User: How does a small helical protein grip a surface where arginine, lysine and acidic side chains surround an exposed valine? The target is a MarR family transcriptional regulator from Rhodobacterales, and the binder is a 74-residue minibinder.

Target sequence: MNEGDTFRPDQDRPGVEAAPDTDGAVSLHELENSLGFLLRISQVRAYERFYAAFDEIGLRPGEFSVMWVILRNPGVRQGLLAETLGIKPAQMTKMIRRLEVQDRIRRIIPDDDRRSVRLYLTEGGEAFVRDHRDAFFGHDDYHNHGLSEAECRQLAHLLRRYSGVGRRDVD

Starting binder: SQEEKNAKQVEELKRLFEEAKKYPELIEELFRELEKVFDDDNITDEQLALVDEGIPVIQEYIKRKREEERRRRQ

In silico complex, binder last:
Amino acid sequence: MNEGDTFRPDQDRPGVEAAPDTDGAVSLHELENSLGFLLRISQVRAYERFYAAFDEIGLRPGEFSVMWVILRNPGVRQGLLAETLGIKPAQMTKMIRRLEVQDRIRRIIPDDDRRSVRLYLTEGGEAFVRDHRDAFFGHDDYHNHGLSEAECRQLAHLLRRYSGVGRRDVD
Amino acid sequence: SQEEKNAKQVEELKRLFEEAKKYPELIEELFRELEKVFDDDNITDEQLALVDEGIPVIQEYIKRKREEERRRRQ
């Protein structure tokens, strides 16, 4: 620890102060412990695993989650769905249209609130969720992370606390 | 340019939507062009309106293909 902190001012240390990272290796230093950075790079890795598992069936990131929530909450408003899943409104609009083109969801505008878009799965969407739910919930299993099952459970616990997912302000 | 790319996509979608109403065999090409729109990070209001007009045409095609597959498996 102290050897790097107590450099003698009058000594040259070849290779230490040269631009050692110009040959391709990049040192992150304190960034390796930044939660924001770790979350960002973890998301990049999760997307890579998602595409490896689902690219061939044309499923895009976020689409299964959207259909899952609609299955469990028939008639959910599009705006509330976007807010709940952390999806920007413009992105949600595009995702909903793509799923509708594929006949996986349908939009209904209630007679008593014509500005509210309500979302339901079609028969095709329900079949799609049924056929792929095990693969979706298993594709990001601990086998792909190098973590034990217990470590994955603890990580999910900590991330729920960190993100506030599932927290309700009723109690 | 992004402006030229968007204009080309809109013109191609307009053409395919009108032709697919008359020639159902063009629906697969329409689907491929729609996927290009969905692949883009940005989608314009004009592109969205064209998608909305095409949804019933594409949905009917998909439903028929599902019915054909169901009958073939029996």

Advisor: Charged groups are comfortable in water, so a binder must repay the cost of covering them. The structures and outcomes discussed here are all computed, not measured. Each round mutates the best binder so far, the parent sequence, and is judged against it.

User: The first round is Ile55Tyr. Ile55, on binder helix 3, rests against target Glu100 and Val101. Does the variant outperform the parent sequence at binding?

Advisor: No, it is predicted to underperform by a wide margin, and no reliable bound arrangement emerges. The tyrosine ring may be too bulky for the space isoleucine fills. Ile55 stays.

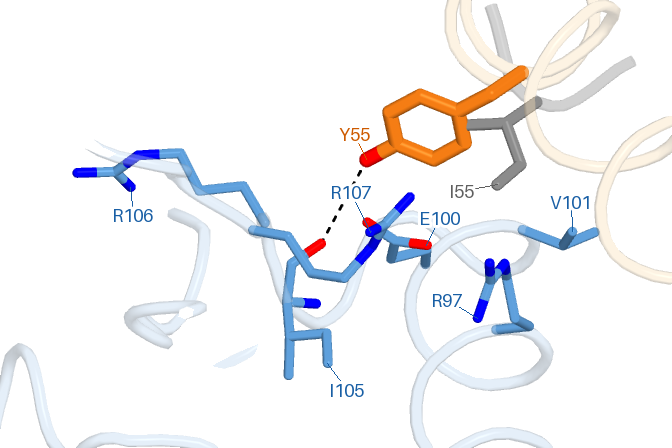
Binder mutation Ile55Tyr, with the old side chain gray, the new one orange, and target residues including Glu100 and Val101 blue. The close-ups each come from a single predicted structure, whose polar contacts are dashed; a bond that most other predictions lack is treated as absent in the text.

User: On binder helix 2, Phe38 touches target Arg97, Arg98 and Val101 and makes backbone hydrogen bonds to Arg60 and Lys94. On helix 3, Ile62 touches target Gln102. What's the likely effect of Phe38Leu with Ile62Ala?

Advisor: Likely a gain in predicted binding. Leu38 keeps the contacts with target Lys94, Arg97 and Arg98, while Ala62 meets target Asp103. Binder Phe31 and Leu34 now reach target Gln102 and Val101 respectively, and binder Gln59 hydrogen-bonds to the backbone of target Ile105. Binder Glu35 loses its salt bridge to target Arg60. Smaller side chains may let the helices settle more snugly, though neither mutation can be credited alone. Both enter the parent sequence.

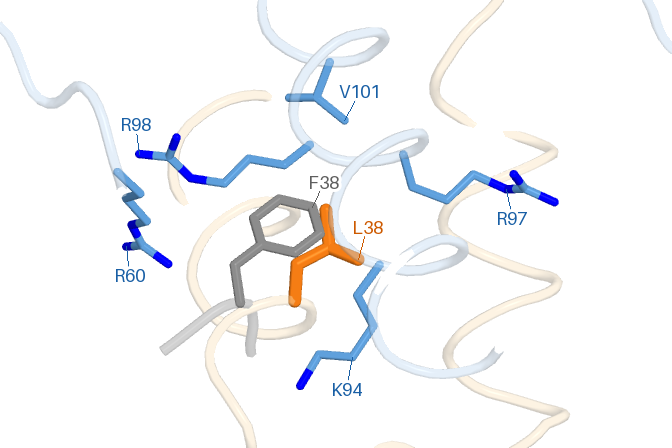
Binder mutation Phe38Leu beside target Arg60, Lys94, Arg97, Arg98 and Val101.

User: Gln9, on binder helix 1, has no lasting contact with the target. Would Gln9Arg bind less well than the parent sequence?

Advisor: No, it is expected to bind about as well. Arginine finds no steady partner either, which probably explains the tie, although binder Val51 loses contact with target Arg97. Gln9 is kept.

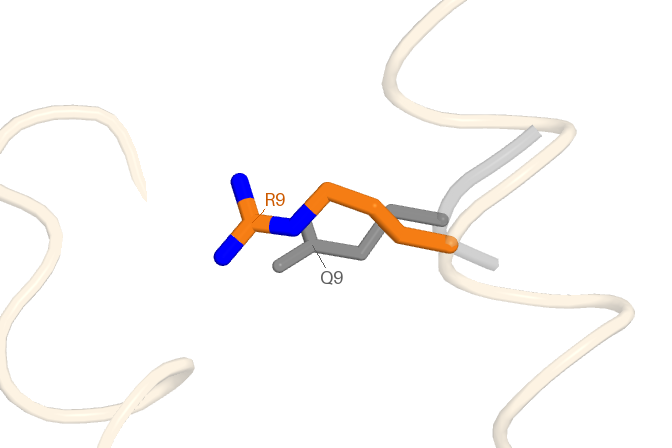
Binder mutation Gln9Arg, with no target residue near enough to show.

User: Binder Leu38 lies against target Arg97 and Arg98, with a backbone hydrogen bond to Lys94. Is it correct to say that Leu38Asp outperforms the parent sequence?

Advisor: Incorrect; its predicted binding is far worse, and the binder cannot be placed with confidence. An acid looks attractive beside arginines, but leucine probably covers their hydrocarbon stems, where a short carboxylate would shed water for little return. Leu38 remains.

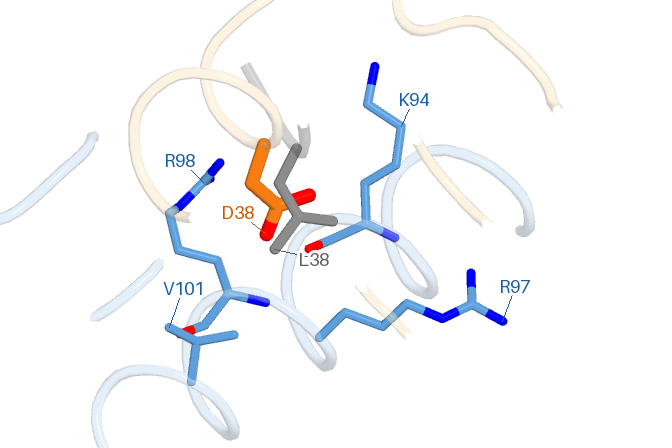
Binder mutation Leu38Asp among target Lys94, Arg97, Arg98 and Val101.

User: Phe17, on binder helix 1, makes no steady target contact. Rate Phe17Ile for its effect on binding.

Advisor: Beneficial, most likely, according to the prediction. Ile17 has no steady target contact either, so the interface contacts don't explain the gain. An effect on the binder's own packing is conceivable. Ile17 joins the parent sequence.

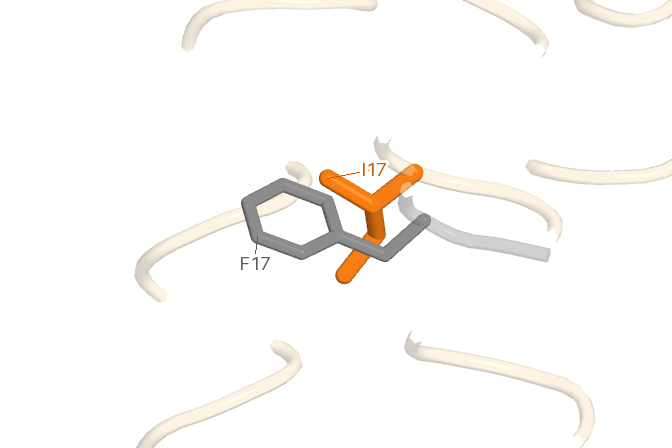
Binder mutation Phe17Ile, with no target residue close enough to draw.

User: Phe31, on binder helix 2, touches target Val101 and Gln102. Could you estimate whether Phe31Met strengthens, weakens or preserves binding?

Advisor: Strengthens, by this computed estimate. Met31 stays on target Val101 and gives up Gln102. A flexible, nonpolar chain may fit around the valine better than a rigid ring does. Met31 is carried forward.

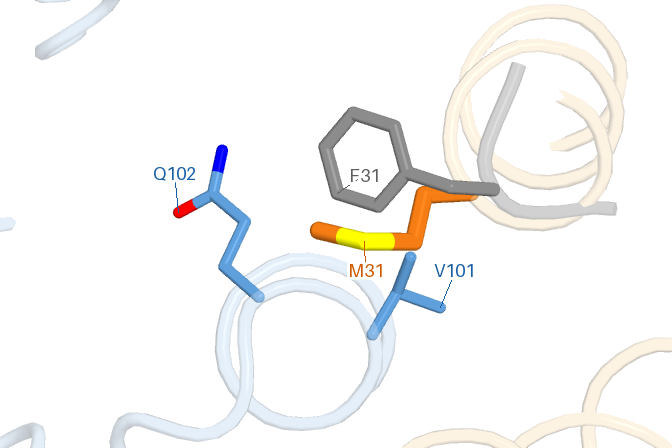
Binder mutation Phe31Met next to target Val101 and Gln102.

User: Leu48, on binder helix 3, leans on target Arg97. Does Leu48Gln outperform the parent sequence?

Advisor: No, it is predicted to underperform. Gln48 only grazes target Arg97, which suggests that a polar amide covers the arginine's stem less well than leucine does. Leu48 is retained.

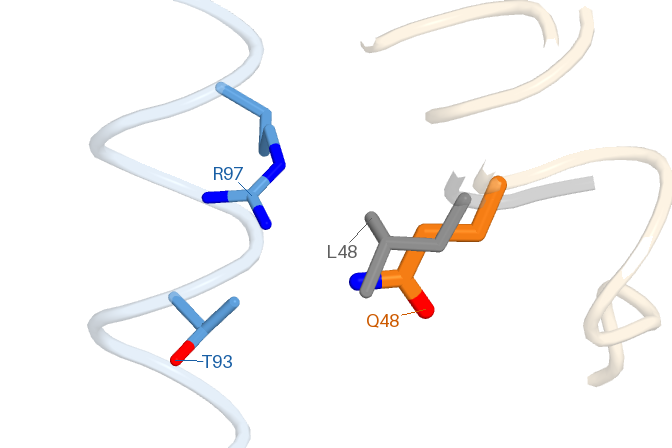
Binder mutation Leu48Gln near target Thr93 and Arg97.

User: Binder Leu38 contacts target Lys94, Arg97 and Arg98, while binder Ile55 sits against target Arg97, Glu100 and Val101. What's the likely effect of Leu38Arg together with Ile55Phe?

Advisor: Likely a large loss in predicted binding, with no dependable model of the complex. Arg38 would bring positive charge to an already positive patch, and Phe55 may crowd its neighbours as tyrosine perhaps does. Either or both could be responsible, and neither is kept.

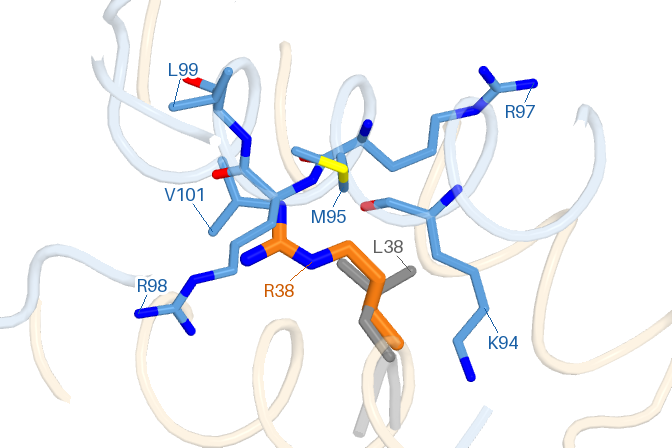
Binder mutation Leu38Arg, laid onto the parent sequence's pose, with target residues including Lys94, Arg97, Arg98 and Val101.

User: Binder Met31 touches target Val101. Would Met31Tyr bind less well than the parent sequence?

Advisor: Yes, less well, as modelled. Tyr31 reaches both Val101 and Gln102 on the target, as phenylalanine does, and binder Asp52 comes close to the like charge of target Glu100. Both rings rank below methionine, so an aromatic group here may nudge the binder into a poorer fit despite the extra contact. Met31 stays.

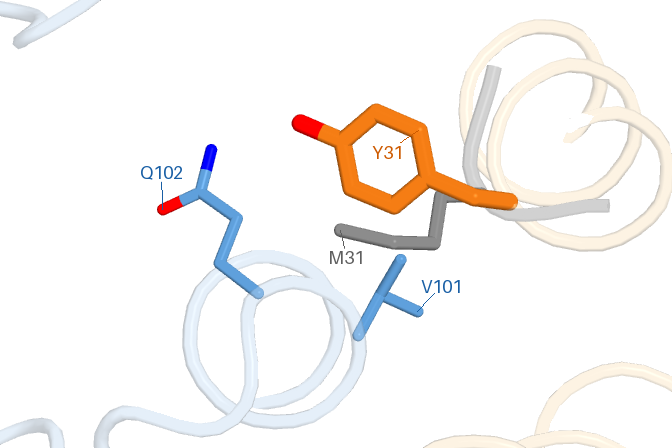
Binder mutation Met31Tyr beside target Val101 and Gln102.

User: Asp52, on binder helix 3, forms salt bridges with target Arg97 and Arg107. Is it correct to say that Asp52Tyr outperforms the parent sequence?

Advisor: Incorrect; it is predicted to underperform badly. Tyr52 lies against target Arg97 and hydrogen-bonds to it, but the salt bridges are gone. Binder Met31 also leaves target Val101, and binder Asp40 loses its backbone hydrogen bond to target Lys94. A neutral ring apparently cannot replace a negative charge shared between arginines. Asp52 remains.

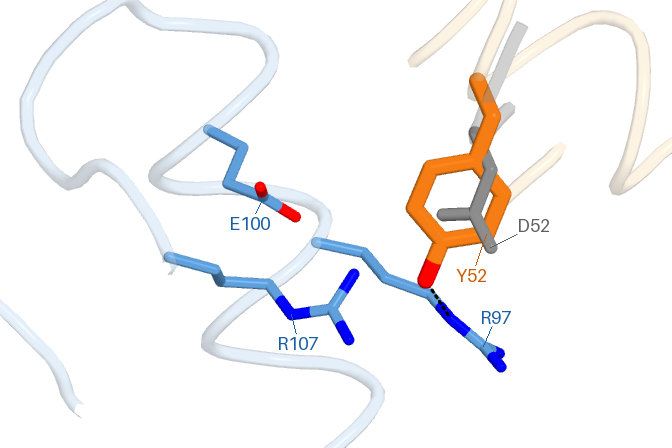
Binder mutation Asp52Tyr with target Arg97, Glu100 and Arg107.

User: Asp41, in the loop between binder helices 2 and 3, just brushes target Lys94. How would you rate Asp41Val?

Advisor: Neutral, most likely, for predicted binding. Val41 is similarly marginal against target Lys94, though binder Ile43 gains contact with that lysine. This acid seems too peripheral for its charge to matter much. The parent sequence keeps Asp41.

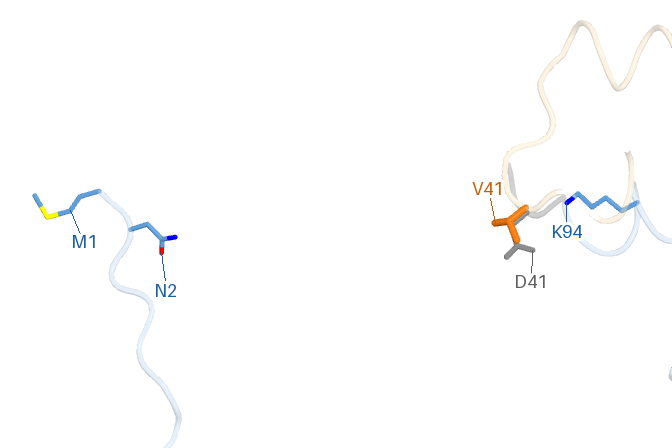
Binder mutation Asp41Val near target Met1, Asn2 and Lys94.

User: Binder Ile55 nestles against target Arg97, Glu100 and Val101. What is your best estimate: does Ile55Gln strengthen, weaken or preserve binding?

Advisor: Weakens it greatly, by this prediction, and no trustworthy pose results. Glutamine is smaller than tyrosine, so bulk alone seems an incomplete explanation at this position. It probably needs both the compact shape and the nonpolar surface of isoleucine, which stays.

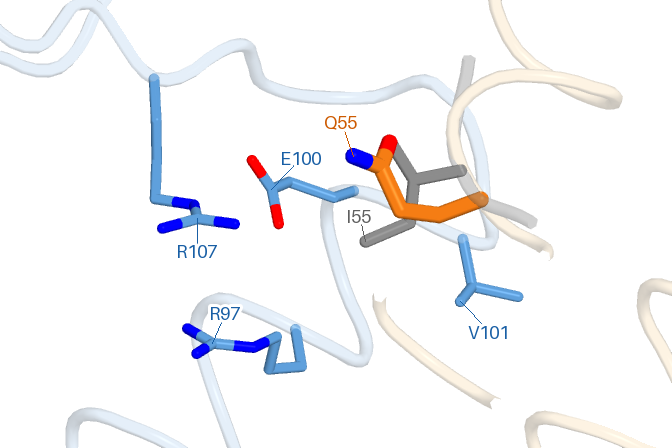
Binder mutation Ile55Gln among target Arg97, Glu100, Val101 and Arg107.

User: Leu34, on binder helix 2, rests on target Val101. Does Leu34Glu outperform the parent sequence at binding?

Advisor: No, it is expected to fall far short. Glu34 forms a salt bridge with target Arg97, but the binder sits in a different pose. The new ion pair probably cannot make up for disrupting the nonpolar packing around the valine. Leu34 is kept.

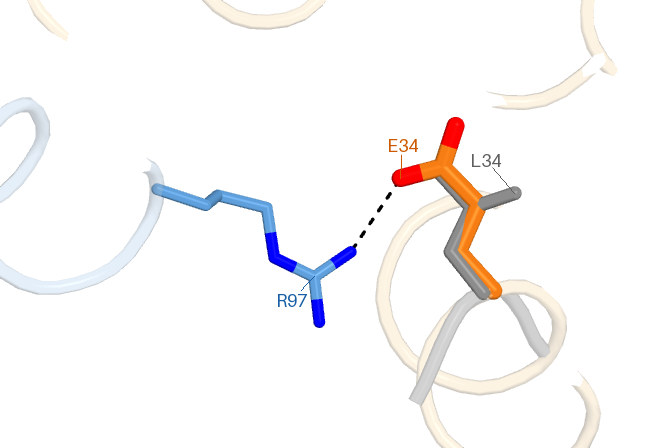
Binder mutation Leu34Glu beside target Arg97, with the old binder laid onto the new pose.

User: Binder Leu48 lies along target Arg97. What's the likely effect of Leu48Ile?

Advisor: Likely no real change in computed binding. Ile48 maintains the contact with target Arg97. Taken with the glutamine result, this suggests that nonpolar character matters more here than the exact branching. The parent sequence retains Leu48.

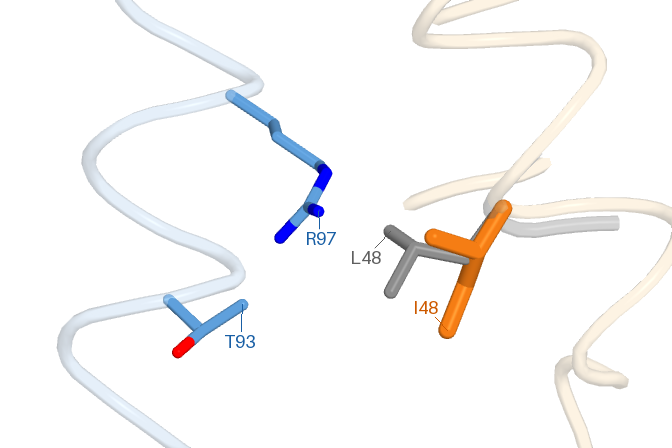
Binder mutation Leu48Ile next to target Thr93 and Arg97.

User: Ile55Lys replaces the binder isoleucine that touches target Arg97, Glu100 and Val101. Would it bind less well than the parent sequence?

Advisor: Yes, far less well by prediction, with no convincing placement on the target. Lysine could in principle pair with target Glu100, but it would also put positive charge near Arg97 and remove the branched surface against Val101. As with tyrosine and glutamine, the likely problem is the loss of a close nonpolar fit. Ile55 stays.

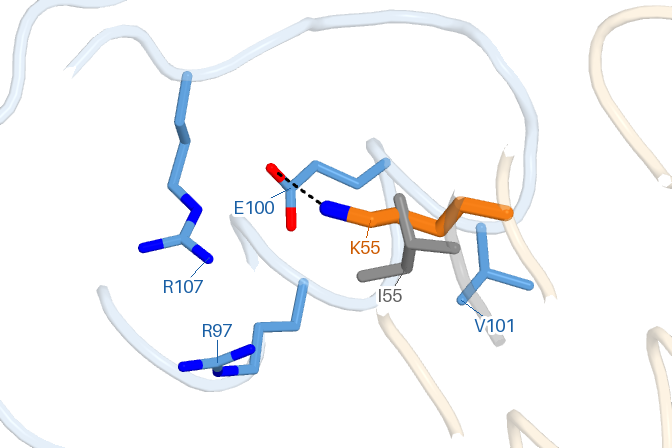
Binder mutation Ile55Lys with target Arg97, Glu100, Val101 and Arg107.

User: Which design ranks best overall?

Advisor: The one carrying Phe17Ile, Phe31Met, Phe38Leu and Ile62Ala. It is predicted to bind far better than the starting binder, and its interface is modelled with confidence.

Its sequence: SQEEKNAKQVEELKRLIEEAKKYPELIEELMRELEKVLDDDNITDEQLALVDEGIPVIQEYAKRKREEERRRRQ

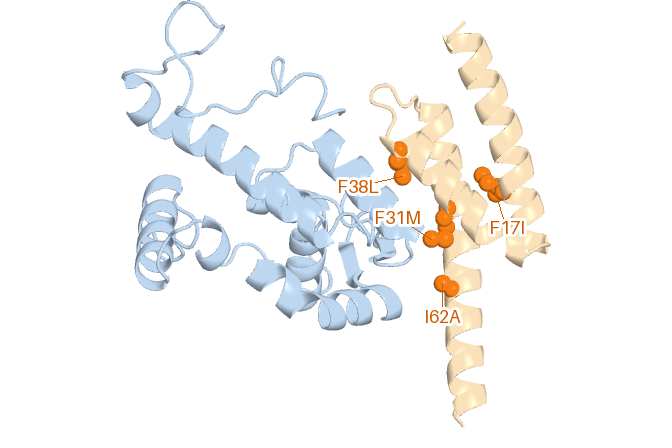
The whole final complex, with the target pale blue, the binder pale orange, and side chains that differ from the start as orange spheres.

User: What does this target want from a binder?

Advisor: The predictions favor nonpolar, nonaromatic side chains over target Val101 and along Arg97 and Arg98. On the binder, that means flexible Met31, branched Leu34, Leu38 and Ile55, and leucine or isoleucine at 48. Leucine's advantage over phenylalanine at 38 is seen only alongside Ala62.

They also favor an acid at binder position 52, bridging target Arg97 and Arg107. Around this centre, binder Asp39 pairs with target Arg60, binder Gln59 hydrogen-bonds to the target backbone, and binder Arg66 and Arg70 meet the acidic patch of target Asp103 and Glu123, though no round tests those binder positions.

The predictions argue against charges at binder positions 34 and 38, aromatic rings at 31 and 52, glutamine at 48, and bulky, polar or charged replacements at 55. Even on this highly charged surface, they favor a snug nonpolar centre with the salt bridges arranged around it.